User: Which surface of the bacterial protein RlpA, a probable endolytic peptidoglycan transglycosylase, does this 94-residue minibinder cover?

Target: MPQNQSAQQGASTKPEQPGTVLRGKASYYGDEFHGRKTANGEIYDRSKISAAHKTLPFGTIVRVRNLNNNKEIIVRINDRGPFVAGRVIDLSYAAARELDMLRDGVVDVEVTVLE

Starting binder: ERFFRDLSEDERELARYLLENILREGGVEPSRRVQEAGRRFLNDPEFASRVTEATFNAFWAEKGLPPPESYREGFREFLFEMVREMLEEVRARQ

Here is the predicted structure of the unmutated complex.
Amino acid sequence: MPQNQSAQQGASTKPEQPGTVLRGKASYYGDEFHGRKTANGEIYDRSKISAAHKTLPFGTIVRVRNLNNNKEIIVRINDRGPFVAGRVIDLSYAAARELDMLRDGVVDVEVTVLE
Amino acid sequence: ERFFRDLSEDERELARYLLENILREGGVEPSRRVQEAGRRFLNDPEFASRVTEATFNAFWAEKGLPPPESYREGFREFLFEMVREMLEEVRARQ
Repeated sequence: MPQNQSAQQGASTKPEQPGTVLRGKASYYGDEFHGRKTANGEIYDRSKISAAHKTLPFGTIVRVRNLNNNKEIIVRINDRGPFVAGRVIDLSYAAARELDMLRDGVVDVEVTVLE
Repeated sequence: ERFFRDLSEDERELARYLLENILREGGVEPSRRVQEAGRRFLNDPEFASRVTEATFNAFWAEKGLPPPESYREGFREFLFEMVREMLEEVRARQ
């Protein structure tokens, strides 16, 4: 059997496998984004459930839990970003409304990769 | 392409590579020129600044919006990580 000295020592965990849990802050899109293209080429519609993440593949399904109130929503990644330290996900307006976070603006979340 | 007009050829090749990897899901093998440009990116602040600025502006143009200034620093950090990971993968294949 071949034994391979792994170059994986020190490699960062990749948040792409089902069951992966990420923590950080979530915010939501401002109204100026409505009708503009997302990074995967779709059109952002504030009334629909969608989200942005820096590196998760487009189409990834995640569960987002608002840690302040334990509300959850399932969203599909169709955009890139946010590019702000500590921020793990940006949600569509509709998704943020479902999580009851519109007044707060930014909340702590737990993001679980489902598919 | 207009965002890359004032860049050197090496800067332009790296900016194009980085942007493609952000907007698509992998698959682009870095040329030797891109690899050399990546090493310079990590070691030459002015080279890195020009590539970052061009890539940032081009990314936001795809969305049809002016670039949010608050995202600039995090985007720069993200590009540095992309370049480091690209070079690490190249080294691991040799």

Model: It covers a patch made largely of loops, where the target's Phe33, Phe58 and Phe83 lie among charged residues such as Arg36, Asp79 and Arg80. Structures and outcomes here are computed, not measured, with each swap's effect inferred from the predicted interface. Every candidate is compared with its parent, the best design so far.

User: Should I expect glutamine in place of the binder's Lys63 to boost binding?

Model: No, expect a decline. Lys63, on helix 3, forms a salt bridge with target Asp79, whereas neutral glutamine only grazes that area. The charge pair probably matters, and the parent stays.

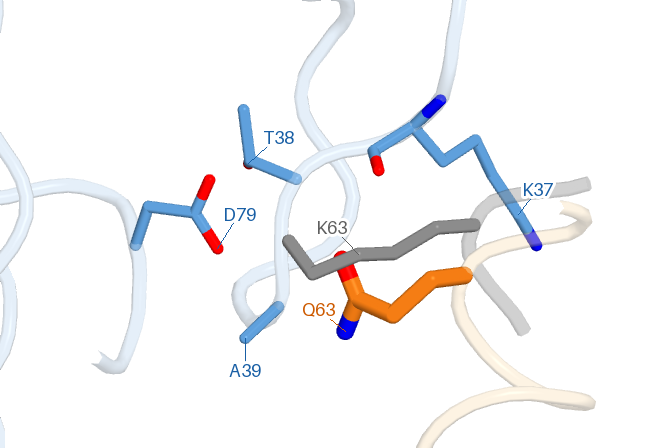
Glutamine (orange) in place of Lys63 (gray), with target Lys37, Thr38, Ala39 and Asp79 in blue. The close-ups each come from a single predicted structure, whose polar contacts are dashed; the text goes by what most predictions agree on, which may be fewer bonds.

User: What is your verdict on lysine in place of Leu65: a help, a hindrance, or neither?

Model: A major predicted hindrance. This loop leucine rests against target Glu32, Phe33 and Arg36, and with lysine the binder has no reliable placement. A charged tip probably suits Phe33 and Arg36 poorly.

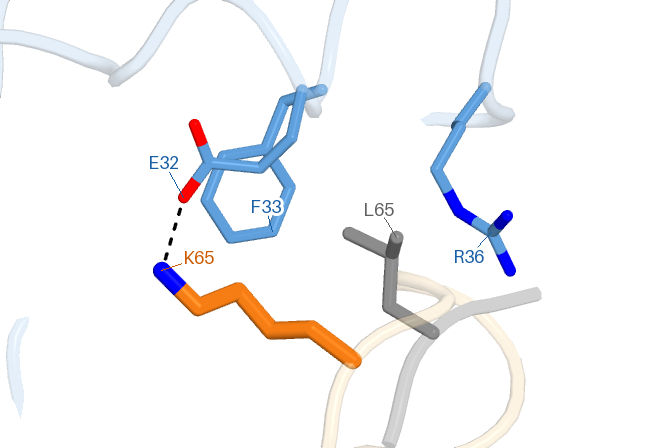
Lysine in place of Leu65, with target Glu32, Phe33 and Arg36.

User: How do isoleucine in place of Glu25 and arginine in place of Gly74 affect recognition of the target?

Model: Predicted recognition suffers badly. In the parent, loop residue Glu25 lies against target Phe58 and hydrogen-bonds to its backbone, while Gly74 on helix 4 just brushes target Phe83. Isoleucine's side chain cannot make that bond, and arginine may crowd Phe83. Either could explain why no dependable pose emerges.

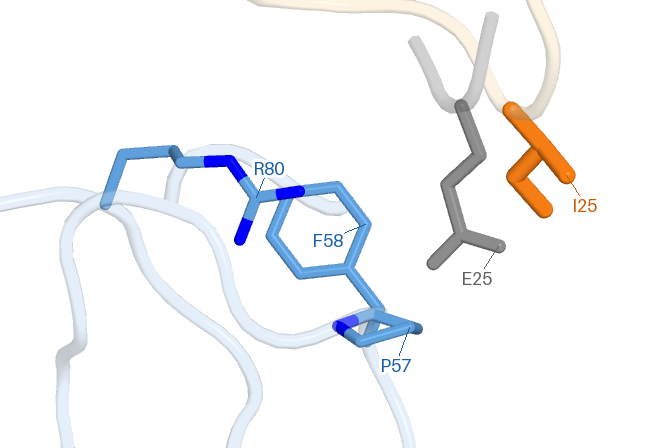
Isoleucine in place of Glu25, overlaid on the parent's pose, with target Pro57, Phe58 and Arg80.

User: Should I expect a boost from methionine in place of Leu23 and aspartate in place of Lys63?

Model: No, expect a steep decline. Leu23 on helix 1 touches target Ala39, and Lys63 pairs with target Asp79. The candidate's placement is uncertain. Aspartate may repel Asp79, though methionine could share the blame.

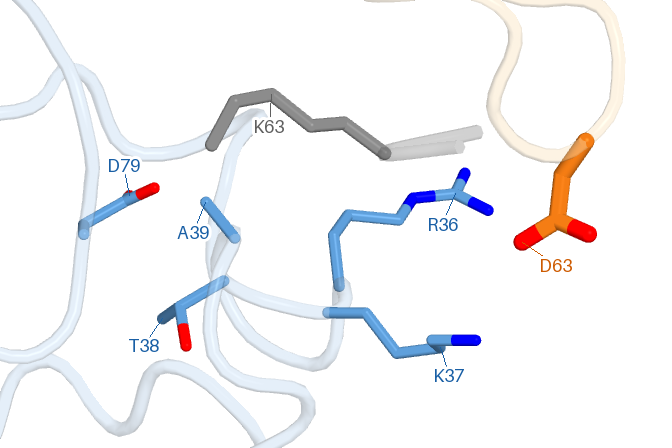
Aspartate in place of Lys63, overlaid on the parent's pose, with target Arg36, Lys37 and Asp79.

User: Are alanine in place of Lys63 and arginine in place of Tyr71 a help, a hindrance, or neither?

Model: A large hindrance, as modelled. Alanine cannot keep the salt bridge, and arginine replaces a helix 4 ring that lies against target Phe83 and Val84. No convincing pose remains, and the two effects cannot be separated.

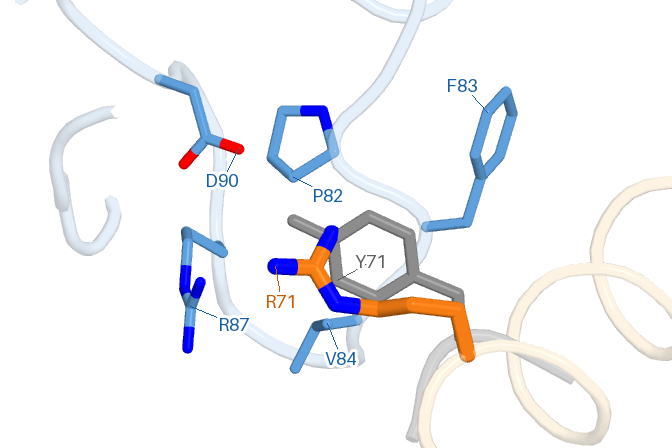
Arginine in place of Tyr71, with target Pro82, Phe83, Val84, Arg87 and Asp90.

User: Could you help me understand what tyrosine in place of Ile22 does to recognition?

Model: Predicted recognition improves. Ile22, on helix 1, leans on target Arg80 and hydrogen-bonds to it through the binder's backbone. Tyrosine keeps that bond but settles against target Ala11 and Ser12, hydrogen-bonding to Ala11's backbone.

The pose also shifts: binder Leu23 meets target Arg80, binder Phe59 meets target Ala39, and binder Lys63 bonds to the backbone of target Lys37. Both the ring's longer reach and the shift may contribute. This candidate becomes the parent.

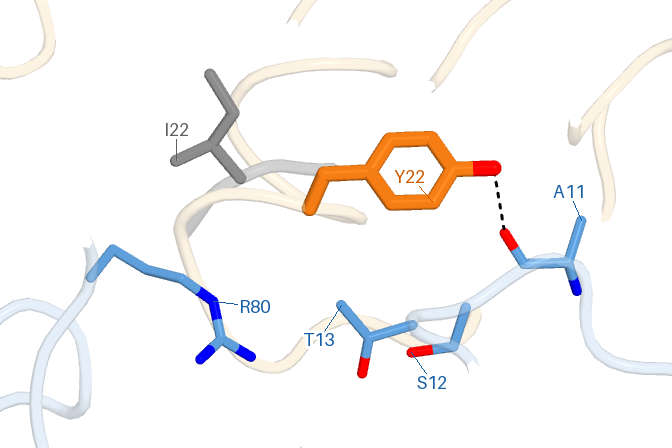
Tyrosine in place of Ile22, with target Ala11, Ser12, Thr13 and Arg80.

User: Should I expect glutamate in place of both Gly27 and Phe75 to boost binding?

Model: Yes, a boost is predicted. Loop residue Gly27 skims target Ser12, while Glu27 finds no lasting partner. On helix 4, Glu75 rests against target Phe83 as phenylalanine does, so that contact apparently needs no ring. Binder Leu23 and Phe56 also reach Phe83, and binder Glu25 meets target Asn40, although binder Phe59 leaves target Ala39. Neither swap can take sole credit, and both carry forward.

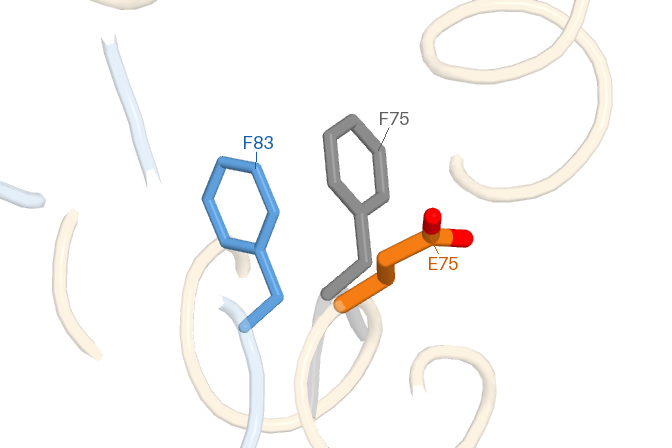
Glutamate in place of Phe75, with target Phe83.

User: What is your verdict on methionine in place of Glu25 and aspartate in place of Glu89?

Model: A severe predicted hindrance. Glu25 now sits against target Asn40 and Phe58, while Glu89 on helix 4 only grazes the target's N-terminal stretch. The candidate has no trustworthy pose. Position 25 may prefer a polar side chain, but both its hydrophobic replacements come with a second swap.

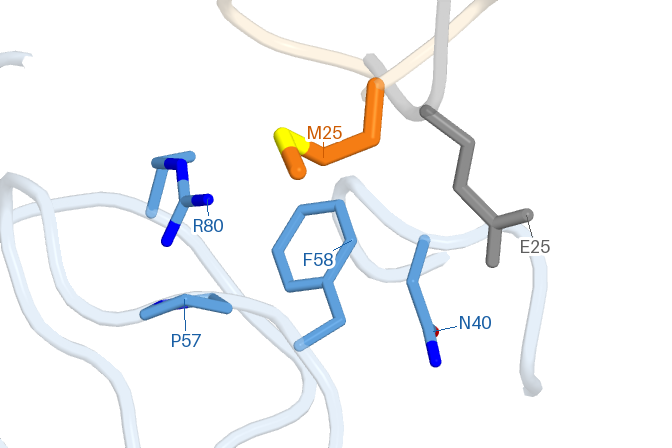
Methionine in place of Glu25, with target Asn40, Pro57, Phe58 and Arg80.

User: How does recognition respond to aspartate in place of Glu29 and tyrosine in place of Phe78?

Model: It suffers greatly in the prediction. Loop position 29 has no stable target contact with either side chain. On helix 4, Tyr78 keeps phenylalanine's contacts with target Lys54 and Phe83 and adds a hydrogen bond to Lys54's backbone, but binder Tyr71 loses touch with Phe83. These small changes do not readily explain so large a drop, and an extra hydrogen bond guarantees no gain.

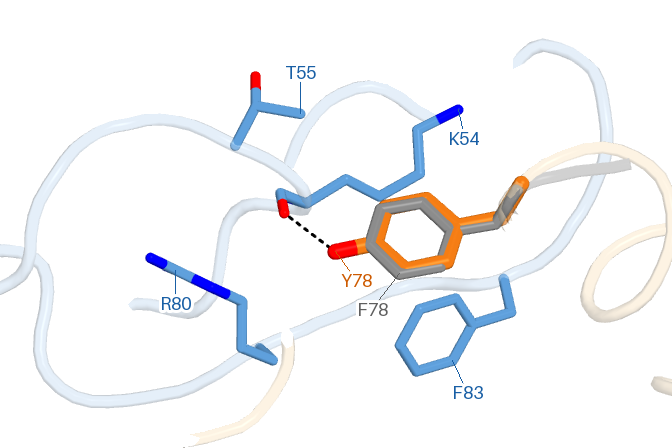
Tyrosine in place of Phe78, with target Lys54, Thr55, Arg80 and Phe83.

User: Should I expect a boost from tyrosine in place of Pro30 and isoleucine in place of Glu75?

Model: No, expect a sharp decline. Loop residue Pro30 has no steady partner, and tyrosine merely brushes target Ala7. Ile75 still touches target Phe83. Binder Glu25 trades target Asn40 for contact with Pro57, a bond to Phe58's backbone and a salt bridge with Arg80. Meanwhile, binder Tyr22 and Leu23 lose their hold on Arg80, which may outweigh those gains.

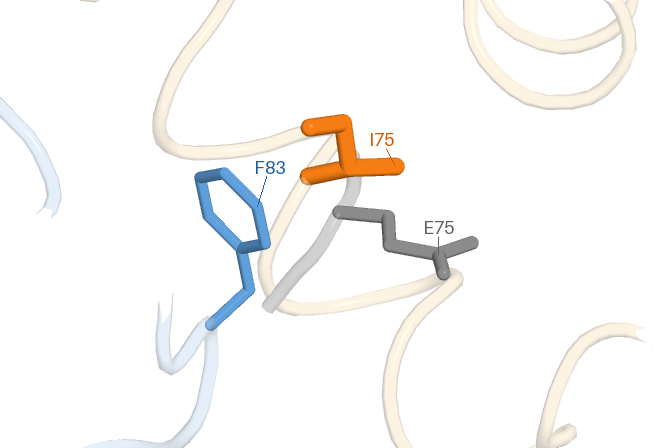
Isoleucine in place of Glu75, with target Phe83.

User: Would tryptophan in place of Gly74 and tyrosine in place of Glu89 help, hinder, or do neither?

Model: They are predicted to hinder greatly. Both parent residues sit at the fringe of contact, Gly74 by target Phe83 and Glu89 by the target's N-terminal stretch. With the two rings, the binder cannot be placed reliably. Position 74 may lack room for tryptophan or arginine, though neither appears alone.

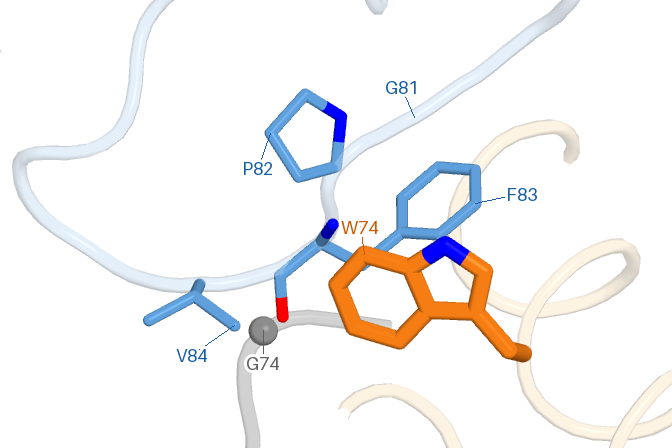
Tryptophan in place of Gly74, overlaid on the parent's pose, with target Gly81, Pro82, Phe83 and Val84.

User: I wonder what aspartate in place of Tyr22 does to recognition.

Model: Predicted recognition suffers. Aspartate retains the backbone hydrogen bond to target Arg80 but loses tyrosine's contact with target Ser12, and the pose shifts. A small, charged group seems a poor substitute for the ring.

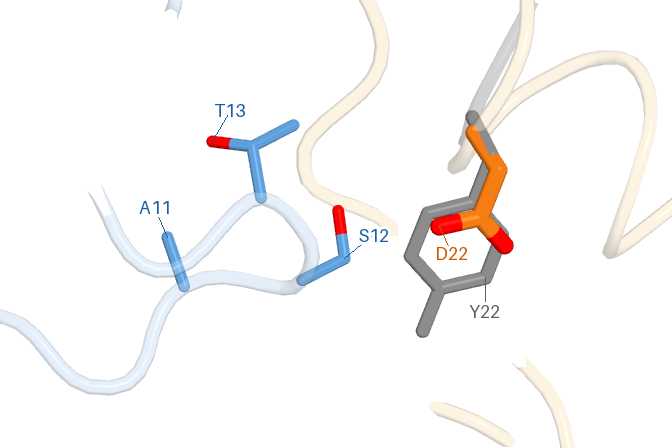
Aspartate in place of Tyr22, with target Ala11, Ser12 and Thr13.

User: Should I expect glutamate in place of Tyr22 to boost binding?

Model: No, expect a large decline. Where tyrosine engages target Ser12 and Arg80, glutamate leaves the whole pose in doubt. The longer acid fares worse than aspartate, suggesting that this site favors an uncharged ring over length alone.

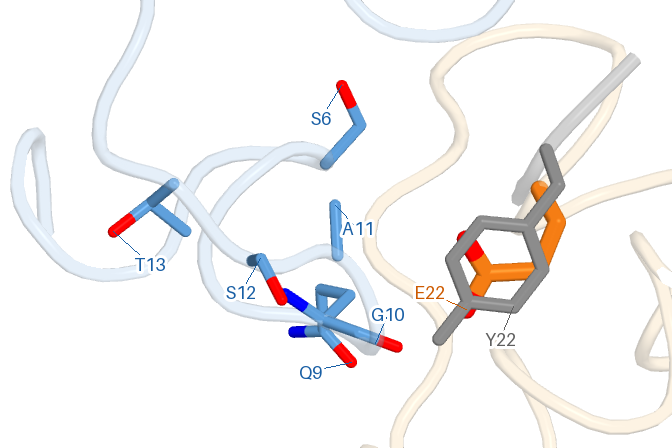
Glutamate in place of Tyr22, with target Gln9, Ala11, Ser12 and Thr13.

User: Could you give me your verdict on isoleucine in place of Leu23 and tyrosine in place of Phe56?

Model: A strong hindrance, by prediction. Leu23 nestles against target Arg80 and Phe83, and Phe56 on helix 3 also meets Phe83. No credible pose survives these conservative swaps. The fit may be too snug for altered branching, an added hydroxyl, or both.

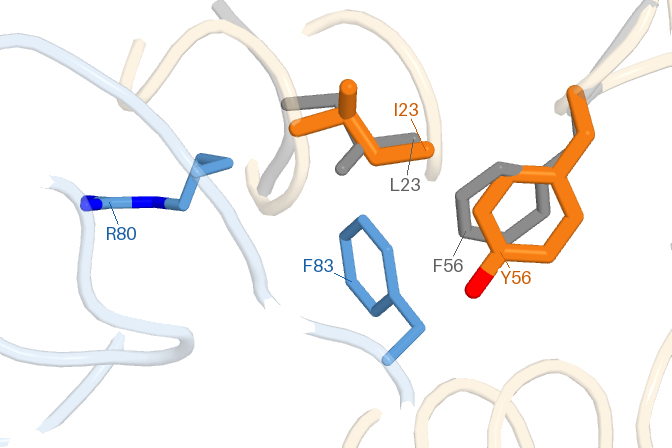
Isoleucine in place of Leu23 and tyrosine in place of Phe56, overlaid on the parent's pose, with target Arg80 and Phe83.

User: How does glutamate in place of Phe56 affect recognition?

Model: Modelled recognition suffers heavily. The swap removes a ring that touches target Phe83, and the binder finds no settled position. Charge is probably costly in this hydrophobic cluster.

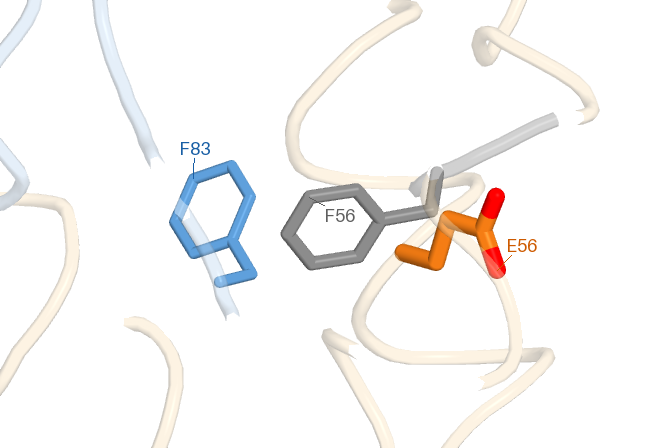
Glutamate in place of Phe56, with target Phe83.

User: Should I expect a boost from lysine in place of Glu62 and glutamate in place of Tyr71?

Model: Yes, the prediction is a boost. On helix 3, Glu62 forms a salt bridge with target Lys37, which Lys62 only skims. Tyr71 touches target Pro82, Phe83 and Val84 and hydrogen-bonds to target Asp90. Glu71 keeps the Phe83 and Val84 contacts and bonds to Phe83's backbone instead. Nearby target Arg87 might favor an acid here, consistent with the decline of the Arg71 candidate, but neither result isolates position 71. Both swaps are kept.

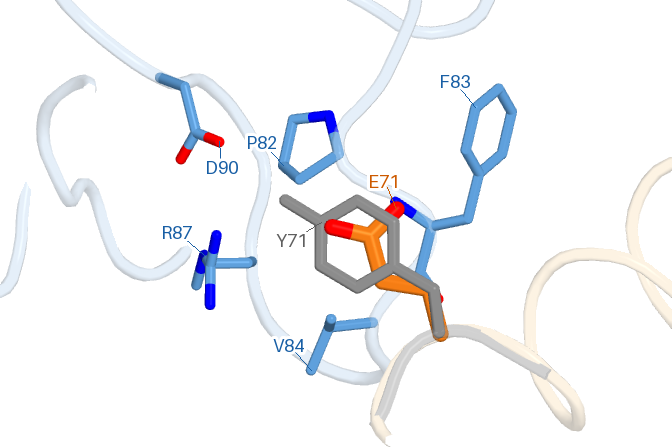
Glutamate in place of Tyr71, with target Pro82, Phe83, Val84, Arg87 and Asp90.

User: Which design is best overall?

Model: That candidate is, with a confidently modelled interface and far better predicted binding than the start. It carries tyrosine in place of Ile22, lysine in place of Glu62, and glutamate in place of Gly27, Tyr71 and Phe75.

Final binder: ERFFRDLSEDERELARYLLENYLREGEVEPSRRVQEAGRRFLNDPEFASRVTEATFNAFWAKKGLPPPESEREGEREFLFEMVREMLEEVRARQ

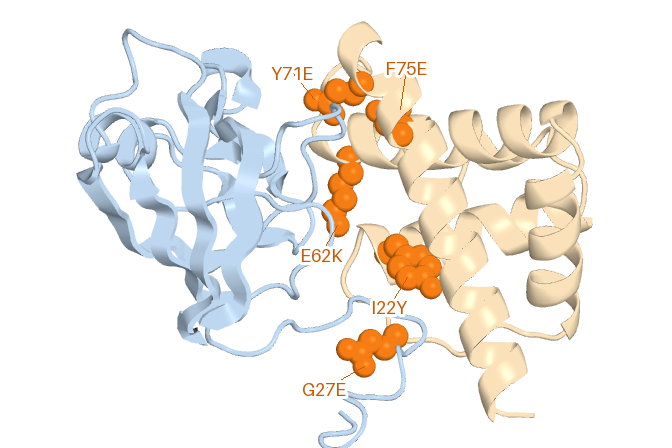
The whole final complex, with the target pale blue, the binder pale orange and side chains that differ from the start as orange spheres.

User: What does this target want from a binder?

Model: The predictions favor surrounding target Phe83 with the binder's hydrophobic Leu23, Phe56, Phe59 and Phe78, while glutamates can adjoin it from positions 71 and 75. They also favor tyrosine at 22, reaching target Ala11 and Ser12 while its backbone holds Arg80, and lysine at 63, facing target Asp79. Binder Trp60 and Leu65 supply hydrophobic cover for target Phe33, and binder Glu25 lies against target Asn40 and Phe58.

Single swaps argue against acids at 22 or 56, lysine at 65, and losing the positive charge at 63. Paired swaps suggest, less firmly, avoiding bulk at 74, hydrophobic residues at 25, replacements for Leu23, and added hydroxyls at 56 or 78.